The nanobody covered a mostly helical patch on a DUF3343 domain-containing protein from a Clostridiales bacterium, where glutamates lay alongside leucines, a methionine and a histidine. All structures and binding effects described here were predicted by a model, and none is an experimental result.

Target sequence: MSQVLYTFSSSHTAMEAELLCEEMGHPCRLIPLPSMISAGCGLALLCPAASRGAVAGLLRQHQLETEGLYAGAGKVWEEMRDDLP

Starting nanobody: QVQLQESGGGLVQAGGSLRLSCAASGSTSNIRIMGWYRQAPGKEREFVAGILTSGDANYADSVKGRFTISRDNAKNTVYLQMNSLKPEDTAVYYCAVRLSGSRRGPLKNAGAYDYWGQGTQVTVSS

Co-folded model of the target and the binder:
Amino acid sequence: MSQVLYTFSSSHTAMEAELLCEEMGHPCRLIPLPSMISAGCGLALLCPAASRGAVAGLLRQHQLETEGLYAGAGKVWEEMRDDLP
Amino acid sequence: QVQLQESGGGLVQAGGSLRLSCAASGSTSNIRIMGWYRQAPGKEREFVAGILTSGDANYADSVKGRFTISRDNAKNTVYLQMNSLKPEDTAVYYCAVRLSGSRRGPLKNAGAYDYWGQGTQVTVSS
């Protein structure tokens, strides 16, 4: 099962996104922002690919703006520009 | 610090409707989640529905399409509209709340709630 990764402008927004997803029953978790995506420190939200539509809708409804969406597993991530809110 | 008062329970014929209410009082400024659970005789307490401050709601599969949860944030009150009632819905219904920052976990986890009401009996006759 593949995964998706949401990135955010701040770690605060990422933490809010994780809390909301957890409350609504989506099995998402924070991970360190992968270095291939950004040289800086930060957090990203890792979600099962199957949850992507529901999570995207939830984040948009709560105005939790994402900066990027990536598909992949483990160390390899590919940007999914068509799915950005 | 939070007191919960349920109302609206009673006896109703199968196919009927009831509307439960639960008002929270006391230290209510940071209520994040309000929810409903129920417990039938000889069974464990089970999740019915939960709702965030934002209005996002989740339901147990057994009640989807028949029950609607709503809340009035200004009154710190949660409602459960129960339609198309079945004898299997007979139970004591409990109101529960989670405060912001107090606990983690999905709406559906009973361990995620800080305060519980005393319950109101709902009896559905065939």

Numbering runs sequentially along each chain, not by an antibody scheme. Each mutant was made from the best design so far, initially the starting nanobody, and compared with it. All mutations were in the binder.

With R104T/G105K, both in CDR3, predicted binding was sharply reduced. R104 had formed salt bridges with the target's E18 and E22 and lain against L19, while the backbone of G105 had hydrogen-bonded to E22. The mutant could not be placed reliably. Threonine lacks arginine's reach and charge, and lysine may have crowded the glycine site, but their effects could not be separated.

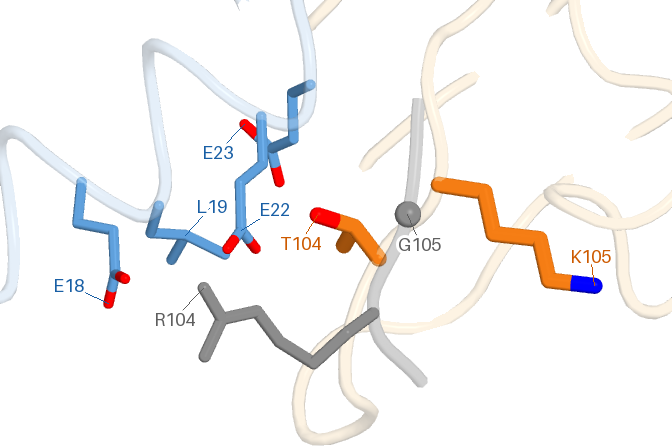
R104T/G105K near target E18, L19, E22 and E23, with old side chains in gray, new ones in orange and target residues in blue. Here and below, any dashes link polar atoms that lie close in one sampled model; only those that persist from model to model count as bonds in the text.

D56I, in CDR2, gave a poorer predicted binder. The aspartate had rested against target M24 and hydrogen-bonded to H62. Isoleucine might seem a good neighbor for methionine, but its side chain cannot hydrogen-bond, which may explain why the binding mode became uncertain.

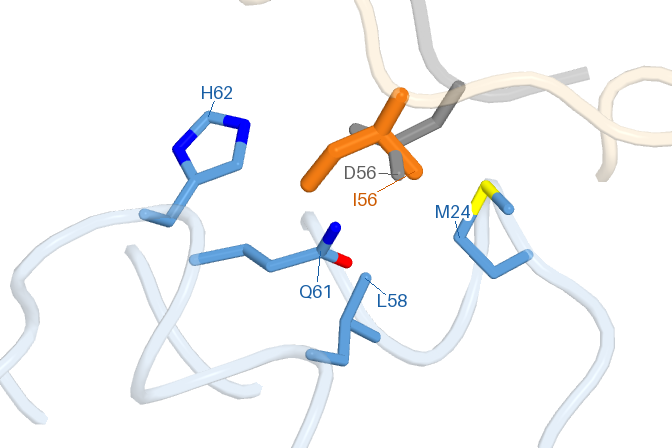
D56I beside target M24, L58, Q61 and H62.

R104N/L107R made the modelled interface deteriorate badly, leaving no dependable pose. Asparagine could not replace the arginine's salt bridges to target E18 and E22. L107, also in CDR3, had bonded backbone to backbone with target E23, so the original contacts said little about the effect of its new side chain.

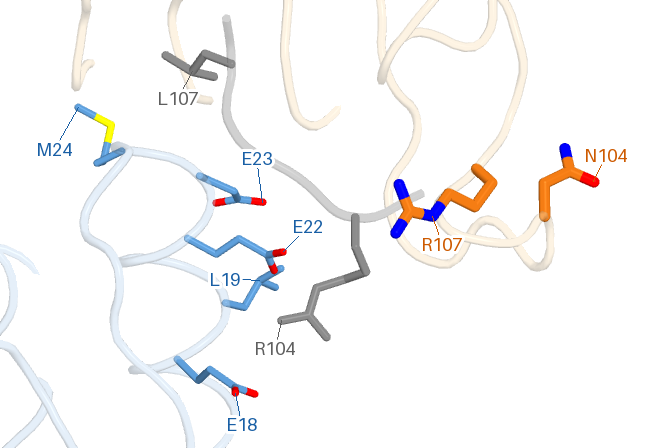
R104N/L107R laid onto the earlier design's pose, with target E18, L19, E22, E23 and M24.

L52P/R104L was a far poorer predicted binder. L52, in CDR2, had nestled against target E23 and M24. Leucine at 104 could in principle still meet target L19, but offered the glutamates no charge. With the complex unresolved, neither mutation could be singled out.

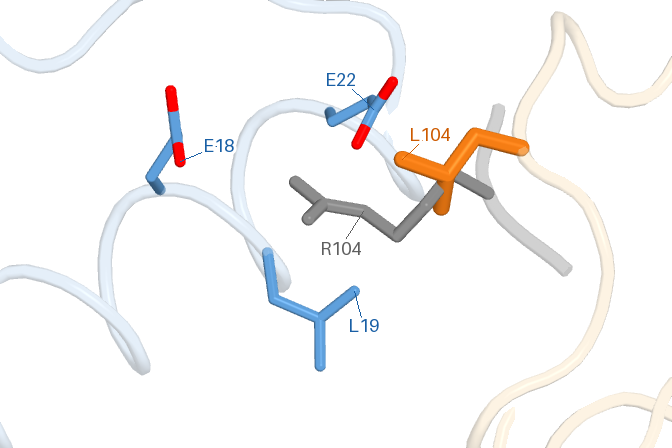
R104L superimposed on the earlier design's pose, near target E18, L19 and E22.

For R32M/P106N, predicted affinity decreased steeply. R32, in CDR1, had leaned on target E23 and formed a salt bridge with it, whereas P106, in CDR3, had only grazed E22, E23 and G25. Losing the charge was a plausible cause, although replacing proline could also have loosened the loop. The model found no convincing placement.

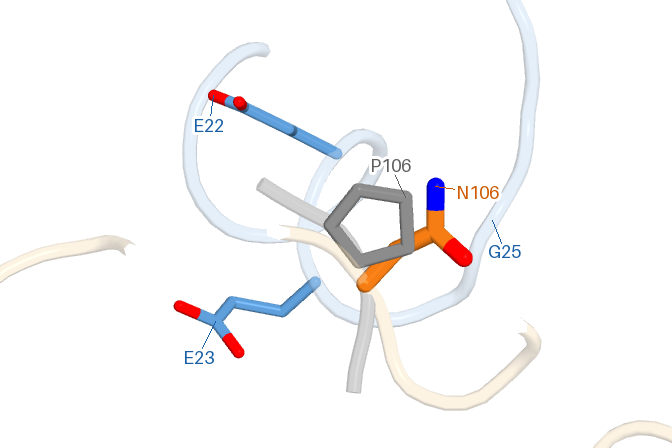
P106N with target E22, E23 and G25.

R104I alone greatly reduced predicted binding, and the model no longer settled on a pose. This isolated the position: a hydrophobic side chain was not enough, even with target L19 nearby. The arginine's salt bridges to E18 and E22 were probably central to holding CDR3 in place.

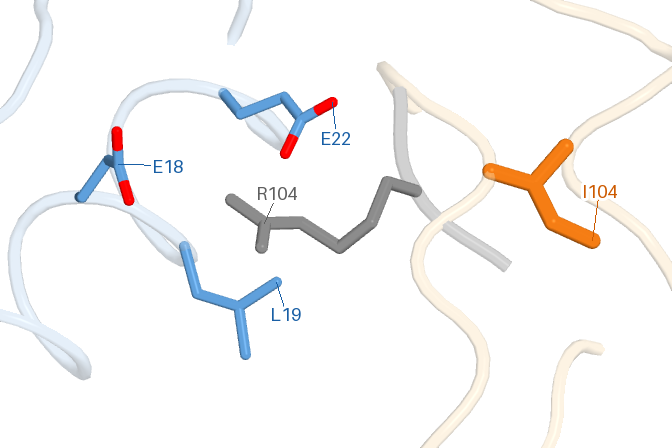
R104I next to target E18, L19 and E22.

R32I/G105W was expected to hurt considerably. It removed the positive charge facing target E23 and put the largest side chain where glycine had brought the backbone up to E22. Either could account for the loss of a well-defined complex.

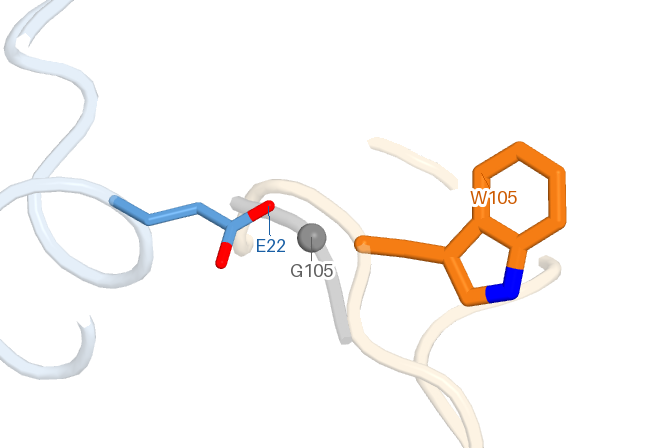
G105W overlaid on the earlier design's pose, beside target E22.

With L52P by itself, the modelled interface deteriorated severely and the nanobody's position became unclear. Proline is shorter than leucine, restricts the backbone and has no amide hydrogen. It may have both given up the contact with target E23 and M24 and distorted CDR2.

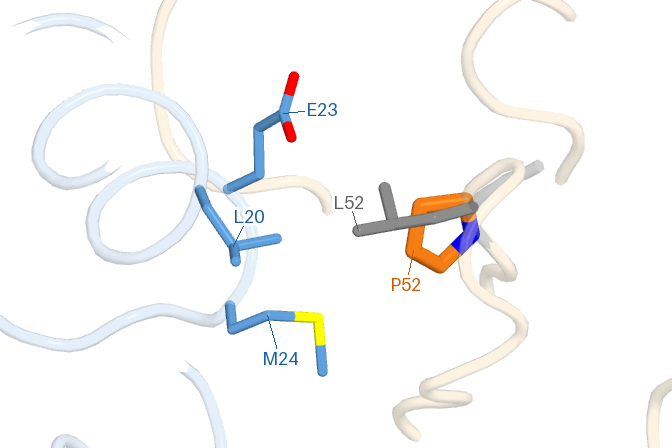
L52P laid onto the earlier design's pose, with target L20, E23 and M24.

R104W produced a much poorer predicted binder, with no trustworthy pose. Tryptophan offered plenty of surface for target L19 but no charge for E18 and E22, suggesting that bulk could not stand in for the arginine's salt bridges.

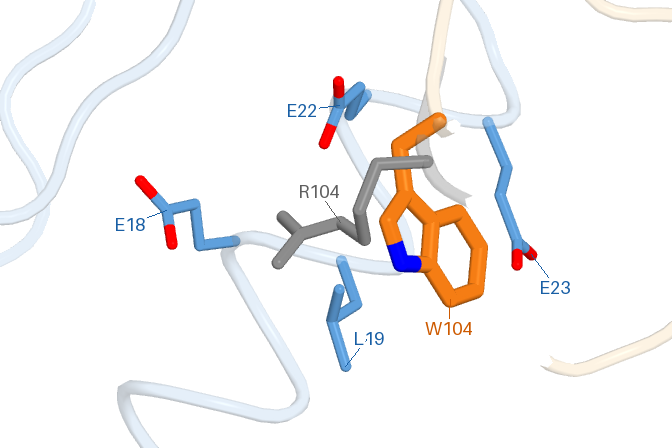
R104W among target E18, L19, E22 and E23.

Under D56G/L107F, predicted affinity fell a long way. Glycine removed the side chain that had met target M24 and H62, while phenylalanine added a rigid ring beside the backbone bond to E23. The docking was too uncertain to apportion the loss, though it agreed with D56I in suggesting that the aspartate mattered.

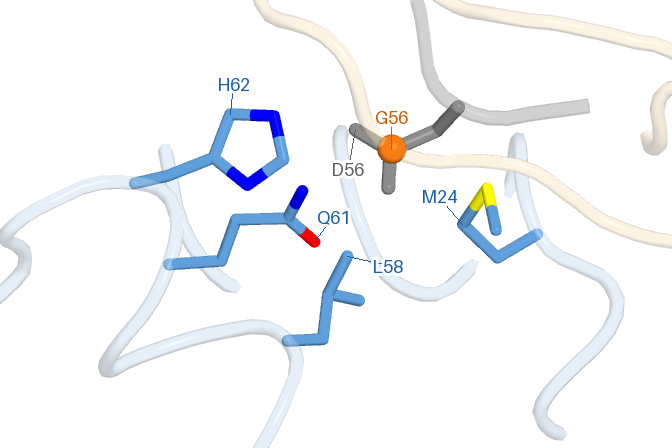
D56G near target M24, L58, Q61 and H62.

R32K/G105H strongly reduced predicted binding and left the complex ill-defined. Lysine kept a positive charge for target E23, though with less reach and fewer hydrogen-bond donors than arginine. Histidine added a ring where the glycine backbone had met E22, so the result was not a clean test of lysine.

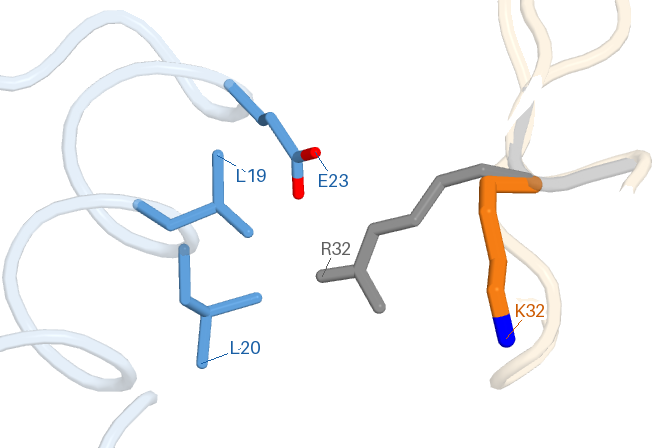
R32K placed on the earlier design's pose, with target L19, L20 and E23.

With S54L/P106Y, the modelled interface improved. S54, in CDR2, had only brushed target H62, and leucine now sat against it. Tyrosine at 106 lay against target M24 and G25, where proline had made just glancing contacts. The binder's D56 also gained packing with target L58 and H62. Larger side chains seemed to fill underused space, though neither was tested alone. Both mutations were carried forward.

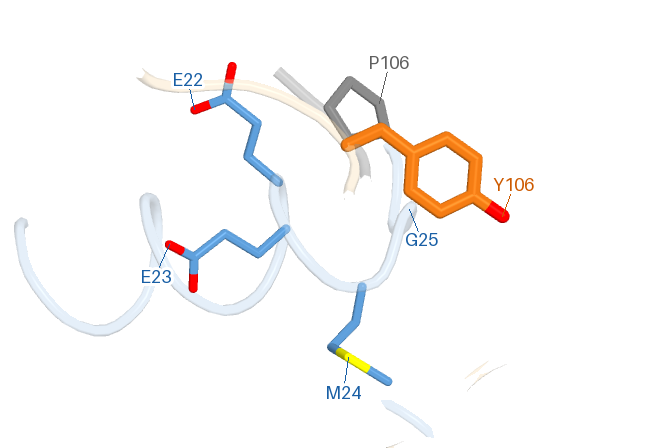
P106Y alongside target E22, E23, M24 and G25.

On that background, R32K/R104K caused a large decrease in predicted affinity. R32 had been bridging to target E23, R104 to E18 and E22, and both had contacted L19. The lysines preserved the charges, yet no reliable pose emerged. At least one site apparently needed arginine's length or its flat guanidinium group, which can hydrogen-bond to both oxygens of a carboxylate.

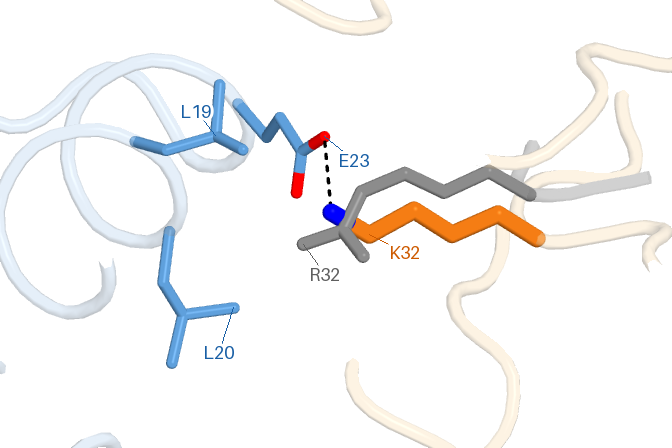
R32K near target L19, L20 and E23.

L107M gave a better predicted binder and was kept. The backbone hydrogen bond to target E23 was present before and after, so the contacts did not explain the gain. The flexible, unbranched methionine may simply have fitted the loop more comfortably.

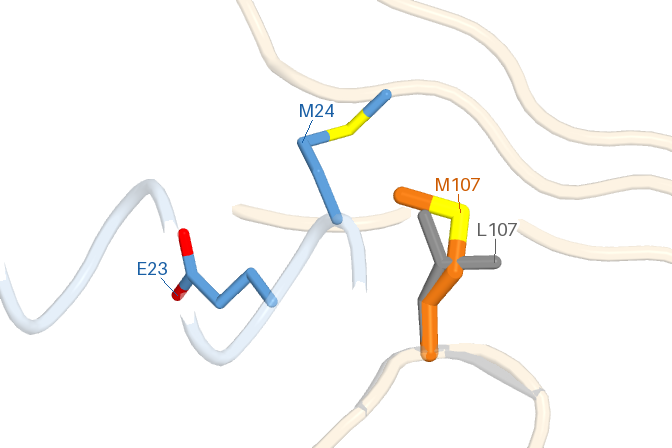
L107M beside target E23 and M24.

G105R was expected to hurt binding substantially. In the best design so far, G105 only skimmed target E22 and E23, and arginine did no more. Meanwhile, the binder's R104 lost its salt bridge to E22. The added charge thus appeared to disturb its neighbor without finding a partner of its own. Every mutant that replaced this glycine had fared poorly, consistent with a need for little bulk or a flexible backbone here.

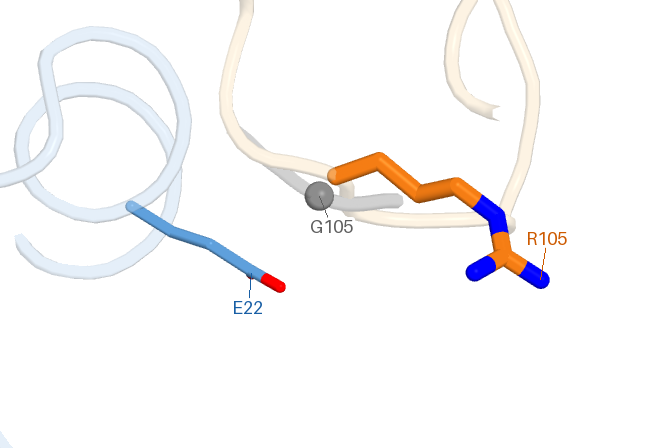
G105R with target E22.

With T53R/R98N, predicted binding was improved, and both mutations were retained. Position 53, in CDR2, made no persistent target contact as either threonine or arginine. In CDR3, R98 had formed a salt bridge with target E23, which asparagine hardly reached. The binder's R32 also lost its packing against E23 but kept the salt bridge. These contacts did not account for the gain, and neither mutation could be credited alone, but the R98 salt bridge was dispensable in this combination.

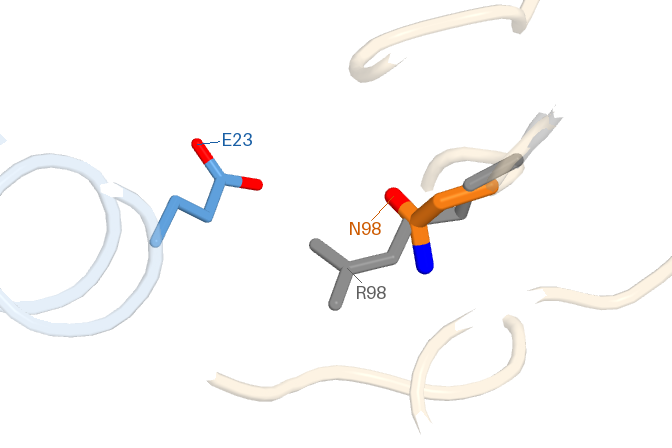
R98N next to target E23.

That made T53R/S54L/R98N/P106Y/L107M the best design overall, a far better predicted binder than the starting nanobody, with a confidently modelled interface.

Final nanobody: QVQLQESGGGLVQAGGSLRLSCAASGSTSNIRIMGWYRQAPGKEREFVAGILRLGDANYADSVKGRFTISRDNAKNTVYLQMNSLKPEDTAVYYCAVNLSGSRRGYMKNAGAYDYWGQGTQVTVSS

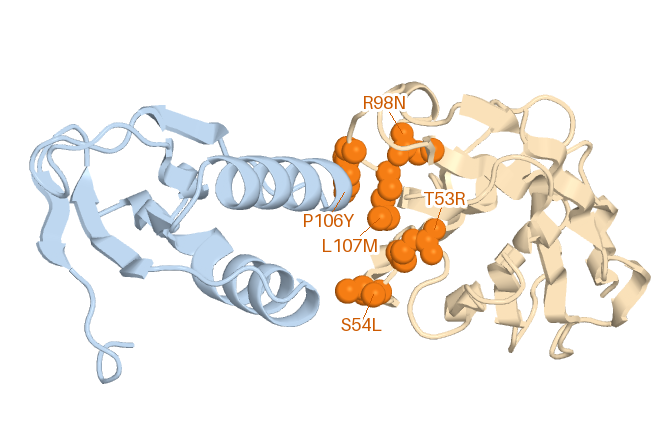
The whole final complex, with the target in pale blue, the binder in pale orange and side chains that differ from the start as orange spheres.

Taken together, the predictions favored well-placed arginines facing the target's acidic helix. The binder's R104, pairing with E18 and E22 and lying against L19, had the strongest support. R32 ended up pairing with E16 and E23 and also contacting L19, although it was never mutated alone. Position 107 bonded to E23 through its backbone, with methionine preferred over leucine.

Around target M24, the predictions favored close packing combined with specific hydrogen bonds. The binder's L52 met E23 and M24, while D56 contacted M24 and L58 and hydrogen-bonded to H62. The untested I33 and N58 contributed packing with E23 and a bond to the M24 backbone, respectively. Larger side chains were favored as a pair at 54 and 106: leucine against target Q61 and H62, with a backbone bond to Q61, and tyrosine against M24 and G25.

The changes to avoid, by these predictions, were replacing R104, swapping both R32 and R104 for lysine, putting proline at 52, removing the aspartate at 56 and adding a large side chain at 105. Even on this acidic surface, positive charge appeared useful only where its geometry suited the site.